The target is a DUF6883 domain-containing protein from Candidatus Nitrospira nitrosa.

Target sequence: MKLPAETVISVEKLVRYLLVPQLRWDKSSFLRQAGYELNNAVHHLRDLREQILPLDVALLERNQFGQYYEIRGALTGPNGNILSVRTIWMTEHLSGITKFITLIPDSRRAL

Starting minibinder: EEEEEEEKKIKKFEKEAKPILEYLRKVNPEFKVEETLALIKIILRLFVRDGIPLSSPDVAQIALDVVEDYLIDNQ

Modelled complex:
Amino acid sequence: MKLPAETVISVEKLVRYLLVPQLRWDKSSFLRQAGYELNNAVHHLRDLREQILPLDVALLERNQFGQYYEIRGALTGPNGNILSVRTIWMTEHLSGITKFITLIPDSRRAL
Amino acid sequence: EEEEEEEKKIKKFEKEAKPILEYLRKVNPEFKVEETLALIKIILRLFVRDGIPLSSPDVAQIALDVVEDYLIDNQ
Repeated sequence: MKLPAETVISVEKLVRYLLVPQLRWDKSSFLRQAGYELNNAVHHLRDLREQILPLDVALLERNQFGQYYEIRGALTGPNGNILSVRTIWMTEHLSGITKFITLIPDSRRAL
Repeated sequence: EEEEEEEKKIKKFEKEAKPILEYLRKVNPEFKVEETLALIKIILRLFVRDGIPLSSPDVAQIALDVVEDYLIDNQ
């Protein structure tokens, strides 16, 4: 199963959350390893749309808000480095819109 | 059985977190407490399913990240 090509990926979430340094669960440091920075957030959005979004989903749970999905995959960044990522997506019941929720490093030892 | 023990930990976290999230609603009336709790649970269950240990600091950090994410989405 695959998500729709018109799935919403918010550039604001990328620039305000994922690419901003944080103290403990700092995703910006992880993403910077592949060359993602605040100044190229549009490139990050394009890479998610082109490399991750087309992959097969794993269904997570459904609740009163919508259906949640996980996509695990390899994300090749602007500097050519490859990140192993887990991404969370959702289709809202009320709107029918599918959107990007968050990205998590896939740092498990099972390679 | 061990998976049910982890689900009990997730439900305990949800019960303890809900008053904190309701307080955040007082600061920001558009804060979506129920939706935030649901997303936190989904992510925690995903970690449990993949064998990632749920220590107290990791659980708290996940909750903070989800809260911060929802605050950004409301802007």

Every structure and outcome here is a computer prediction, untested in the lab.

## Mutant 1

Q: The binder gets R25K, F47M, Q61S and V67G. Phe47 touches the target's Ile104, and Gln61 its Arg24 and Trp25, while Arg25 and Val67 lack steady contacts. Beneficial, detrimental or neutral?

A: Predicted neutral, so the starting design remains the parent, the best so far and the base for new swaps. Met47 reaches the target's Trp25 and Ser61 keeps only Arg24. Gains and losses may cancel.

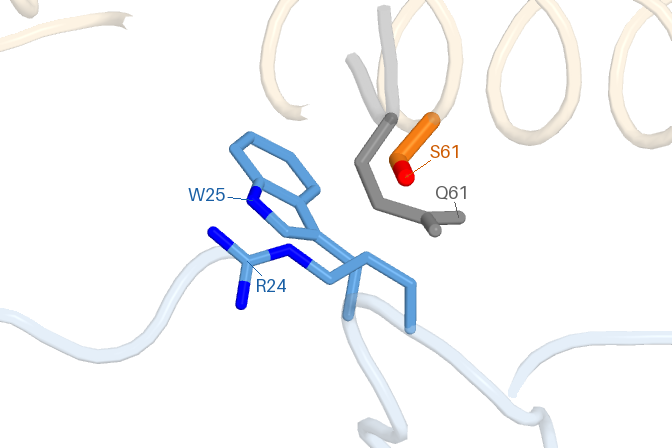
Q61S near target Arg24 and Trp25, with the old side chain gray, the new one orange and target residues blue. Throughout, dashed lines are the polar contacts of just the one model drawn; a bond that most other predictions lack is treated as absent in the text.

## Mutant 2

Q: Do L39Y, D50G and D65Q compromise binding? Leu39 rests against the target's Tyr68 and Ile101, Asp50 forms salt bridges with its Arg72 and Arg86, and Asp65 grazes its Tyr17 and Trp25.

A: Yes, predicted binding is badly compromised, with no reliable placement on the target. Glycine cannot make those salt bridges and tyrosine may crowd position 39, but neither is tested alone.

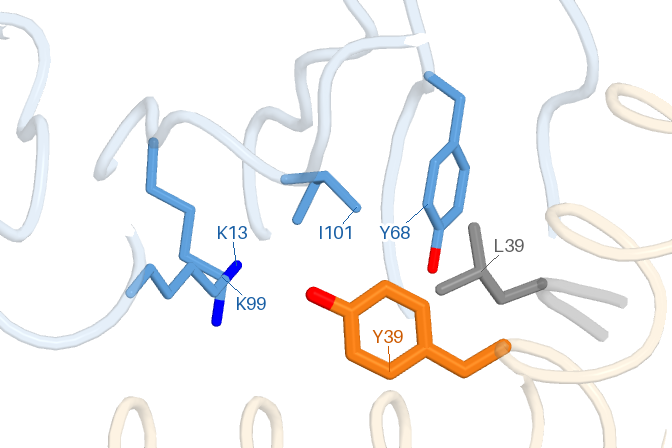
L39Y near target Tyr68 and Ile101.

## Mutant 3

Q: What do L46K and D58Q do to affinity? Leu46, in helix 2, touches the target's Leu60 and Glu70. Asp58 has no steady partner.

A: They raise predicted affinity, and this becomes the parent. Lys46 keeps both contacts and takes over a salt bridge to target Glu70 from the binder's Arg49. Lysine's greasy stem and charged tip plausibly suit this spot, despite the target's nearby Arg72 and Arg86. Gln58 makes no steady contact but could still contribute.

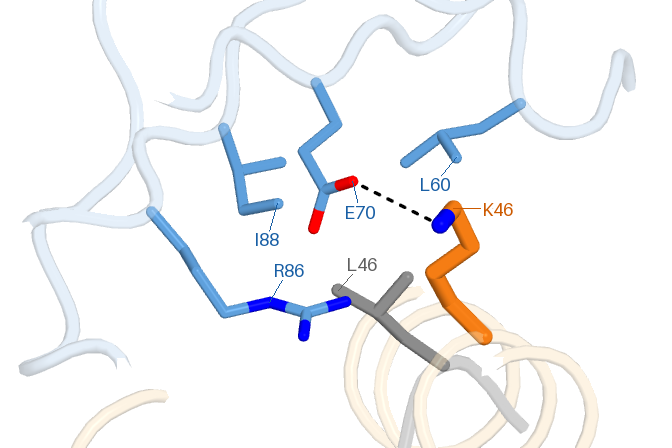
L46K near target Leu60, Glu70 and Arg86.

## Mutant 4

Q: Do D50S and D69Y hurt binding? Asp50 pairs with the target's Arg72 and Arg86, while Asp69 touches its Lys13 and hydrogen-bonds to Thr102.

A: Yes, predicted binding suffers severely, and the complex becomes uncertain. Removing Asp50 again is suggestive, though tyrosine may also be too bulky at 69.

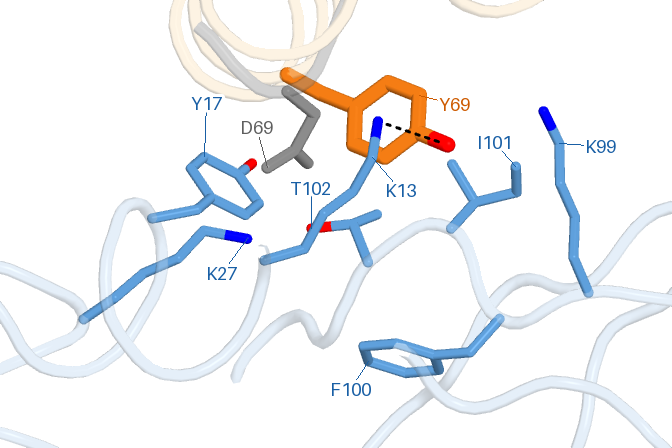
D69Y near target Lys13, Ile101 and Thr102.

## Mutant 5

Q: Do E34S, E35Y, G51A and I62N improve binding, or are they a liability? Glu34 brushes the target's Phe65, and Glu35 leans on it near the like-charged Glu92. Gly51 and Ile62 lack steady contacts.

A: They are a major predicted liability, leaving no trustworthy binding geometry. The old contacts don't explain why. Replacing a loop glycine or a hydrophobic helix residue might disturb the binder's fold.

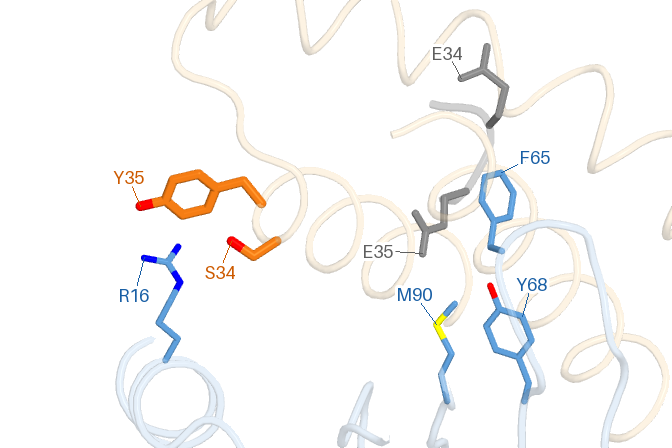
E35Y and E34S overlaid on the parent's pose, near target Phe65 and Tyr68.

## Mutant 6

Q: How do A38R and I52Y affect recognition? Ala38 skims the target's Asn63 and Phe65, and the loop residue Ile52 skims its Arg86.

A: Predicted recognition suffers greatly, and the binder's position is unclear. Both swaps add bulk, which may not fit.

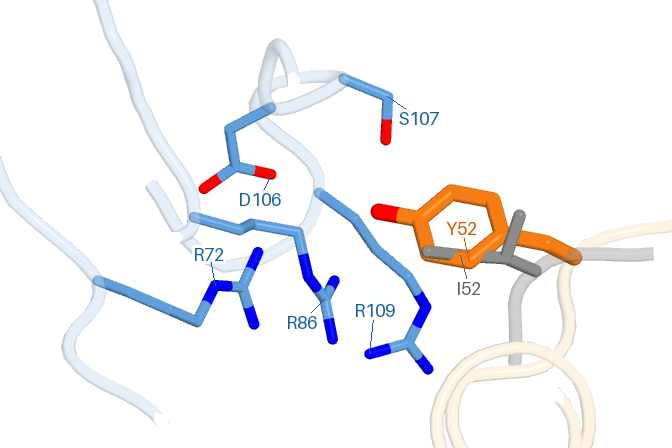
I52Y overlaid on the parent's pose, near target Arg72 and Arg86.

## Mutant 7

Q: Which label fits L39A, I52D and D69S: beneficial, detrimental or neutral? Leu39 touches the target's Tyr68, Ile52 grazes its Arg86, and Asp69 meets its Lys13 and Thr102.

A: Beneficial in the prediction, making this the parent. Ala39 still reaches target Tyr68, and Asp52 forms salt bridges with Arg86 and Arg108. Ser69 hydrogen-bonds to Lys13 and the backbone of Ile101. An acid beside arginines and a small hydroxyl beside a strand both make chemical sense, though the credit can't be divided.

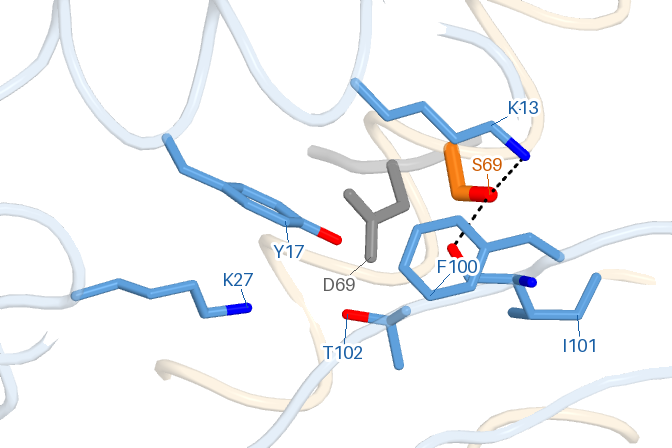
D69S near target Lys13, Ile101 and Thr102.

## Mutant 8

Q: Do I42V, Q61A and I72S compromise binding? Ile42 sits against the target's Leu60, Glu61 and Tyr68. Gln61 brushes its Gln22, Arg24 and Trp25, and Ile72 covers its Glu12, Lys13 and Arg16.

A: Yes, predicted binding weakens. Val42 keeps all three partners and Ala61 touches target Trp25, but Ser72 retains only Arg16. Lost packing near the end of helix 3 is a plausible cause.

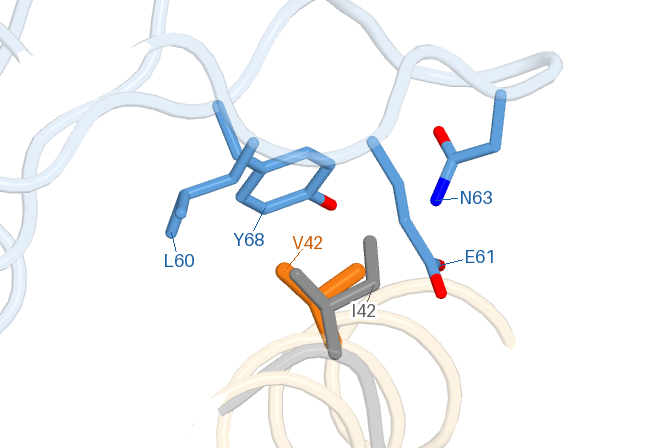
I42V near target Leu60, Glu61 and Tyr68.

## Mutant 9

Q: What do E30G, I42V, P57D and Q61S do to affinity? Glu30 lacks a steady partner, Ile42 meets the target's Leu60, Glu61 and Tyr68, Pro57 touches its Arg24, and Gln61 skims its Gln22, Arg24 and Trp25.

A: Predicted affinity rises, and this becomes the parent. Val42 keeps its partners, Gly30 has none, and Asp57 grazes target Arg24 and Trp25. The binder's Ser61 and Ala60 now contact Trp25, and its Leu64 reaches Tyr17. Helix 3 may sit better against these rings, though no swap is isolated.

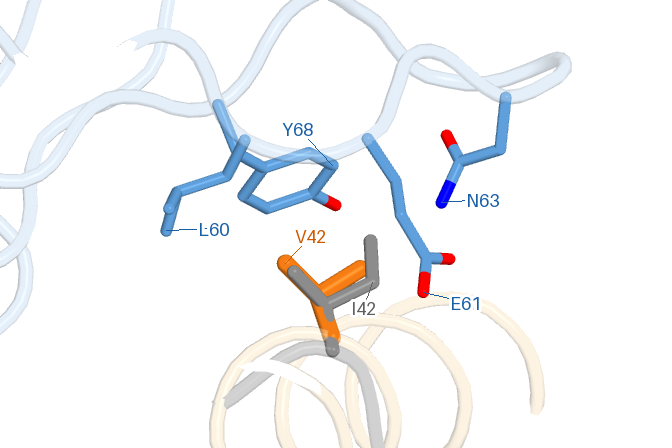
I42V beside target Leu60, Glu61, Asn63 and Tyr68.

## Mutant 10

Q: Do L24K, E34P, F47M and E68D hurt binding? Leu24 has no steady contact, Glu34 brushes the target's Phe65, Phe47 lies against its Arg86 and Ile104, and Glu68 touches its Tyr17.

A: Yes, predicted binding drops sharply. Met47 keeps only Ile104, Asp68 stays on Tyr17, and the binder's Ala39 and Leu64 lose their contacts. Pro34 and Lys24 gain no partners and might destabilize their helices.

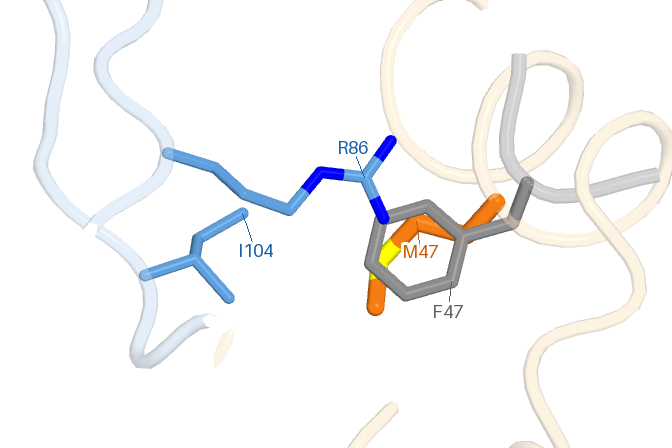
F47M near target Arg86 and Ile104.

## Mutant 11

Q: Are F47M and E68D alone an improvement or a liability? Again, Phe47 contacts the target's Arg86 and Ile104, and Glu68 its Tyr17.

A: A predicted liability, though milder, suggesting L24K or E34P adds harm in mutant 10. Met47 only grazes target Arg86. Asp68 forms a salt bridge with Arg16, but helix 3 loses contacts with Tyr17 and Trp25, which may matter more. F47M was tolerated in mutant 1, so any cost of it may depend on context.

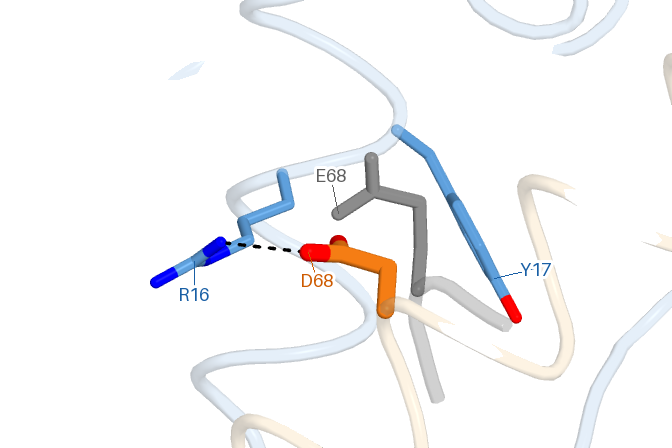
E68D near target Arg16 and Tyr17.

## Mutant 12

Q: What happens to recognition with A38M, R45Q, F47L and Y70Q? Ala38 touches the target's Phe65, Arg45 pairs with its Glu61, and Phe47 meets its Arg86 and Ile104. Tyr70 skims its Tyr68, Met90, Lys99 and Ile101.

A: Predicted recognition is far poorer. Met38 adds target Asn63, but Gln45 loses the salt bridge, Leu47 loses Ile104 and Gln70 has no steady partner. Helix 3 also gives up hydrogen bonds to Tyr17 and Ile101, so the damage is probably shared.

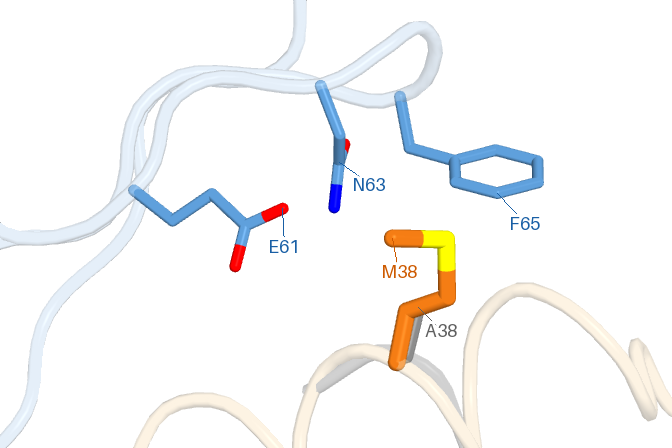
A38M near target Asn63 and Phe65.

## Mutant 13

Q: Are E68D and Y70F beneficial, detrimental or neutral? Glu68 touches the target's Tyr17, and Tyr70 brushes its Tyr68, Met90, Lys99 and Ile101.

A: Detrimental, by prediction. Asp68 keeps its partner, while Phe70, lacking the hydroxyl, no longer reaches target Tyr68. As in the other E68D mutants, the binder's Leu64 leaves Tyr17. Aspartate, shorter and less helix-friendly than glutamate, may subtly shift helix 3.

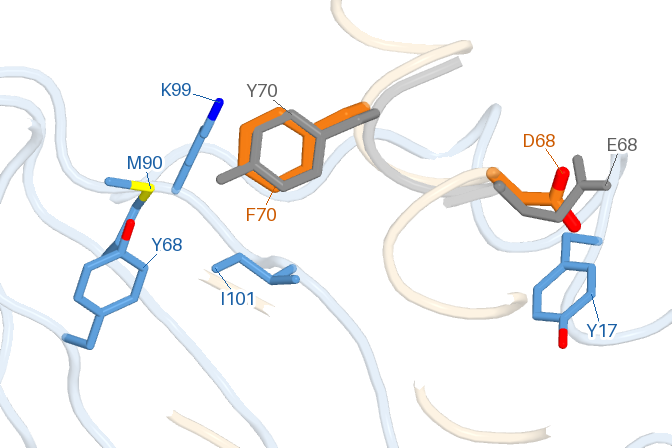
Y70F and E68D near target Tyr17, Tyr68 and Ile101.

## Mutant 14

Q: Do K12R and L71I compromise binding? Neither Lys12 nor Leu71 steadily touches the target.

A: No, predicted binding is essentially intact, and the parent stays. The new side chains are chemically similar and also lack steady contacts, which probably explains it.

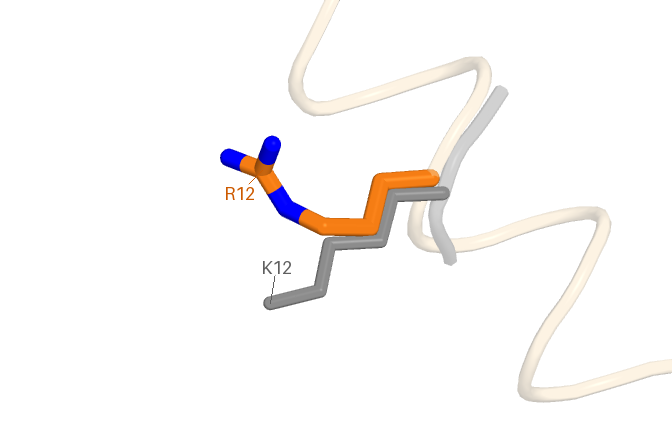
K12R, with no target residue close enough to draw.

## Mutant 15

Q: What do V42Y, I43Y, F47W and A60W do to affinity? Val42 contacts the target's Leu60, Glu61 and Tyr68, Ile43 its Ile88, Phe47 its Arg86 and Ile104, and Ala60 its Trp25.

A: Predicted affinity plunges, and no convincing complex emerges. These larger rings probably overfill an already packed interface.

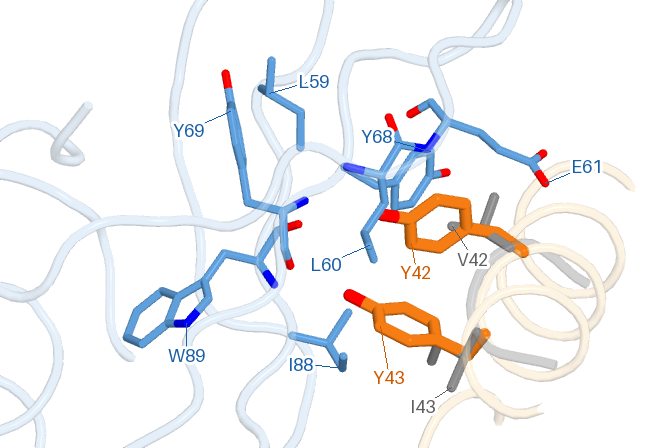
V42Y and I43Y overlaid on the parent's pose, near target Leu60, Tyr68 and Ile88.

## Mutant 16

Q: Do R45K, P53E, I62V and S69A hurt binding? Arg45 pairs with the target's Glu61, Pro53 lacks steady contacts, and Ile62 grazes its Ile104. Ser69 hydrogen-bonds to its Lys13 and Ile101.

A: Yes, predicted binding is much weaker. Lys45 keeps the salt bridge, while Glu53 and Val62 have no steady partners. Ala69 touches both of serine's partners but loses the hydrogen bonds. That is the likeliest cause, though losing the loop proline could also matter.

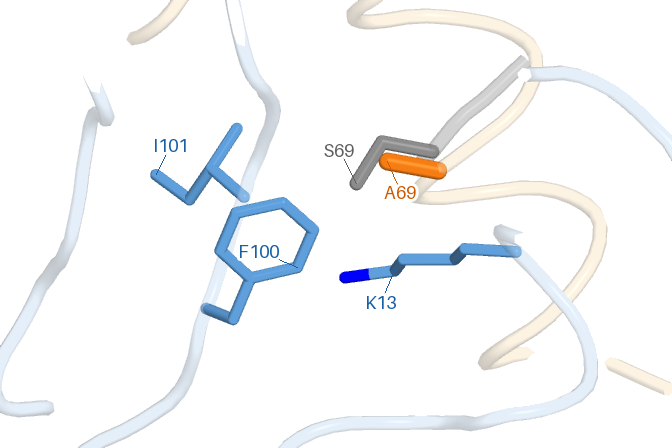
S69A near target Lys13, Phe100 and Ile101.

## What the target wants

The best design is mutant 9, carrying E30G, L39A, I42V, L46K, I52D, P57D, D58Q, Q61S and D69S. It is predicted to bind far better than the start, with a confidently modelled interface.

Final sequence: EEEEEEEKKIKKFEKEAKPILEYLRKVNPGFKVEETLAAIKVILRKFVRDGDPLSSDQVASIALDVVESYLIDNQ

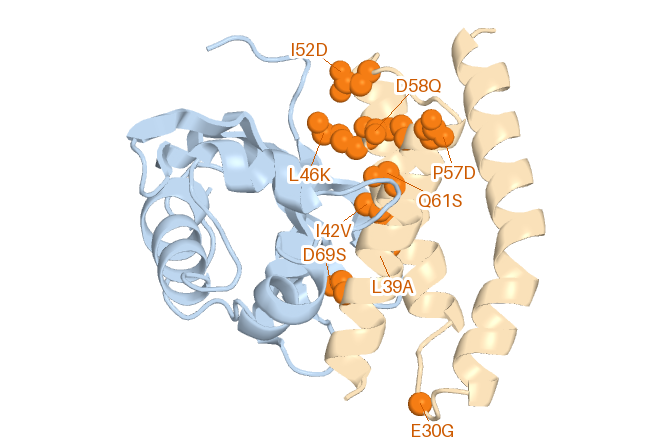
The final complex, with the target pale blue, the binder pale orange and changed side chains as orange spheres.

On helix 2, the predictions favor modest hydrophobic side chains at 38, 39, 42 and 43, facing the target's Phe65, Tyr68, Leu60 and Ile88, plus Phe47 against its Arg86 and Ile104. They also favor matched charges: Arg45 and Lys46 for the target's Glu61 and Glu70, and aspartates at 50 and 52 for its cluster of Arg72, Arg86 and Arg108.

On helix 3, they favor small residues at 60 and 61 against the target's Trp25, and Leu64, Asp65 and Glu68 around its Tyr17. Serine at 69 supplies hydrogen bonds to the target's Lys13 and the backbone of Ile101, with the binder's Ile72 packing nearby and Asp73 pairing with the target's Lys13 and Lys99.

Since swaps always come in groups, individual roles remain inferences. Still, the predictions argue against adding bulky side chains at the interface, removing Asp50, shortening Glu68, trimming Ile72 or losing the hydroxyl of Ser69.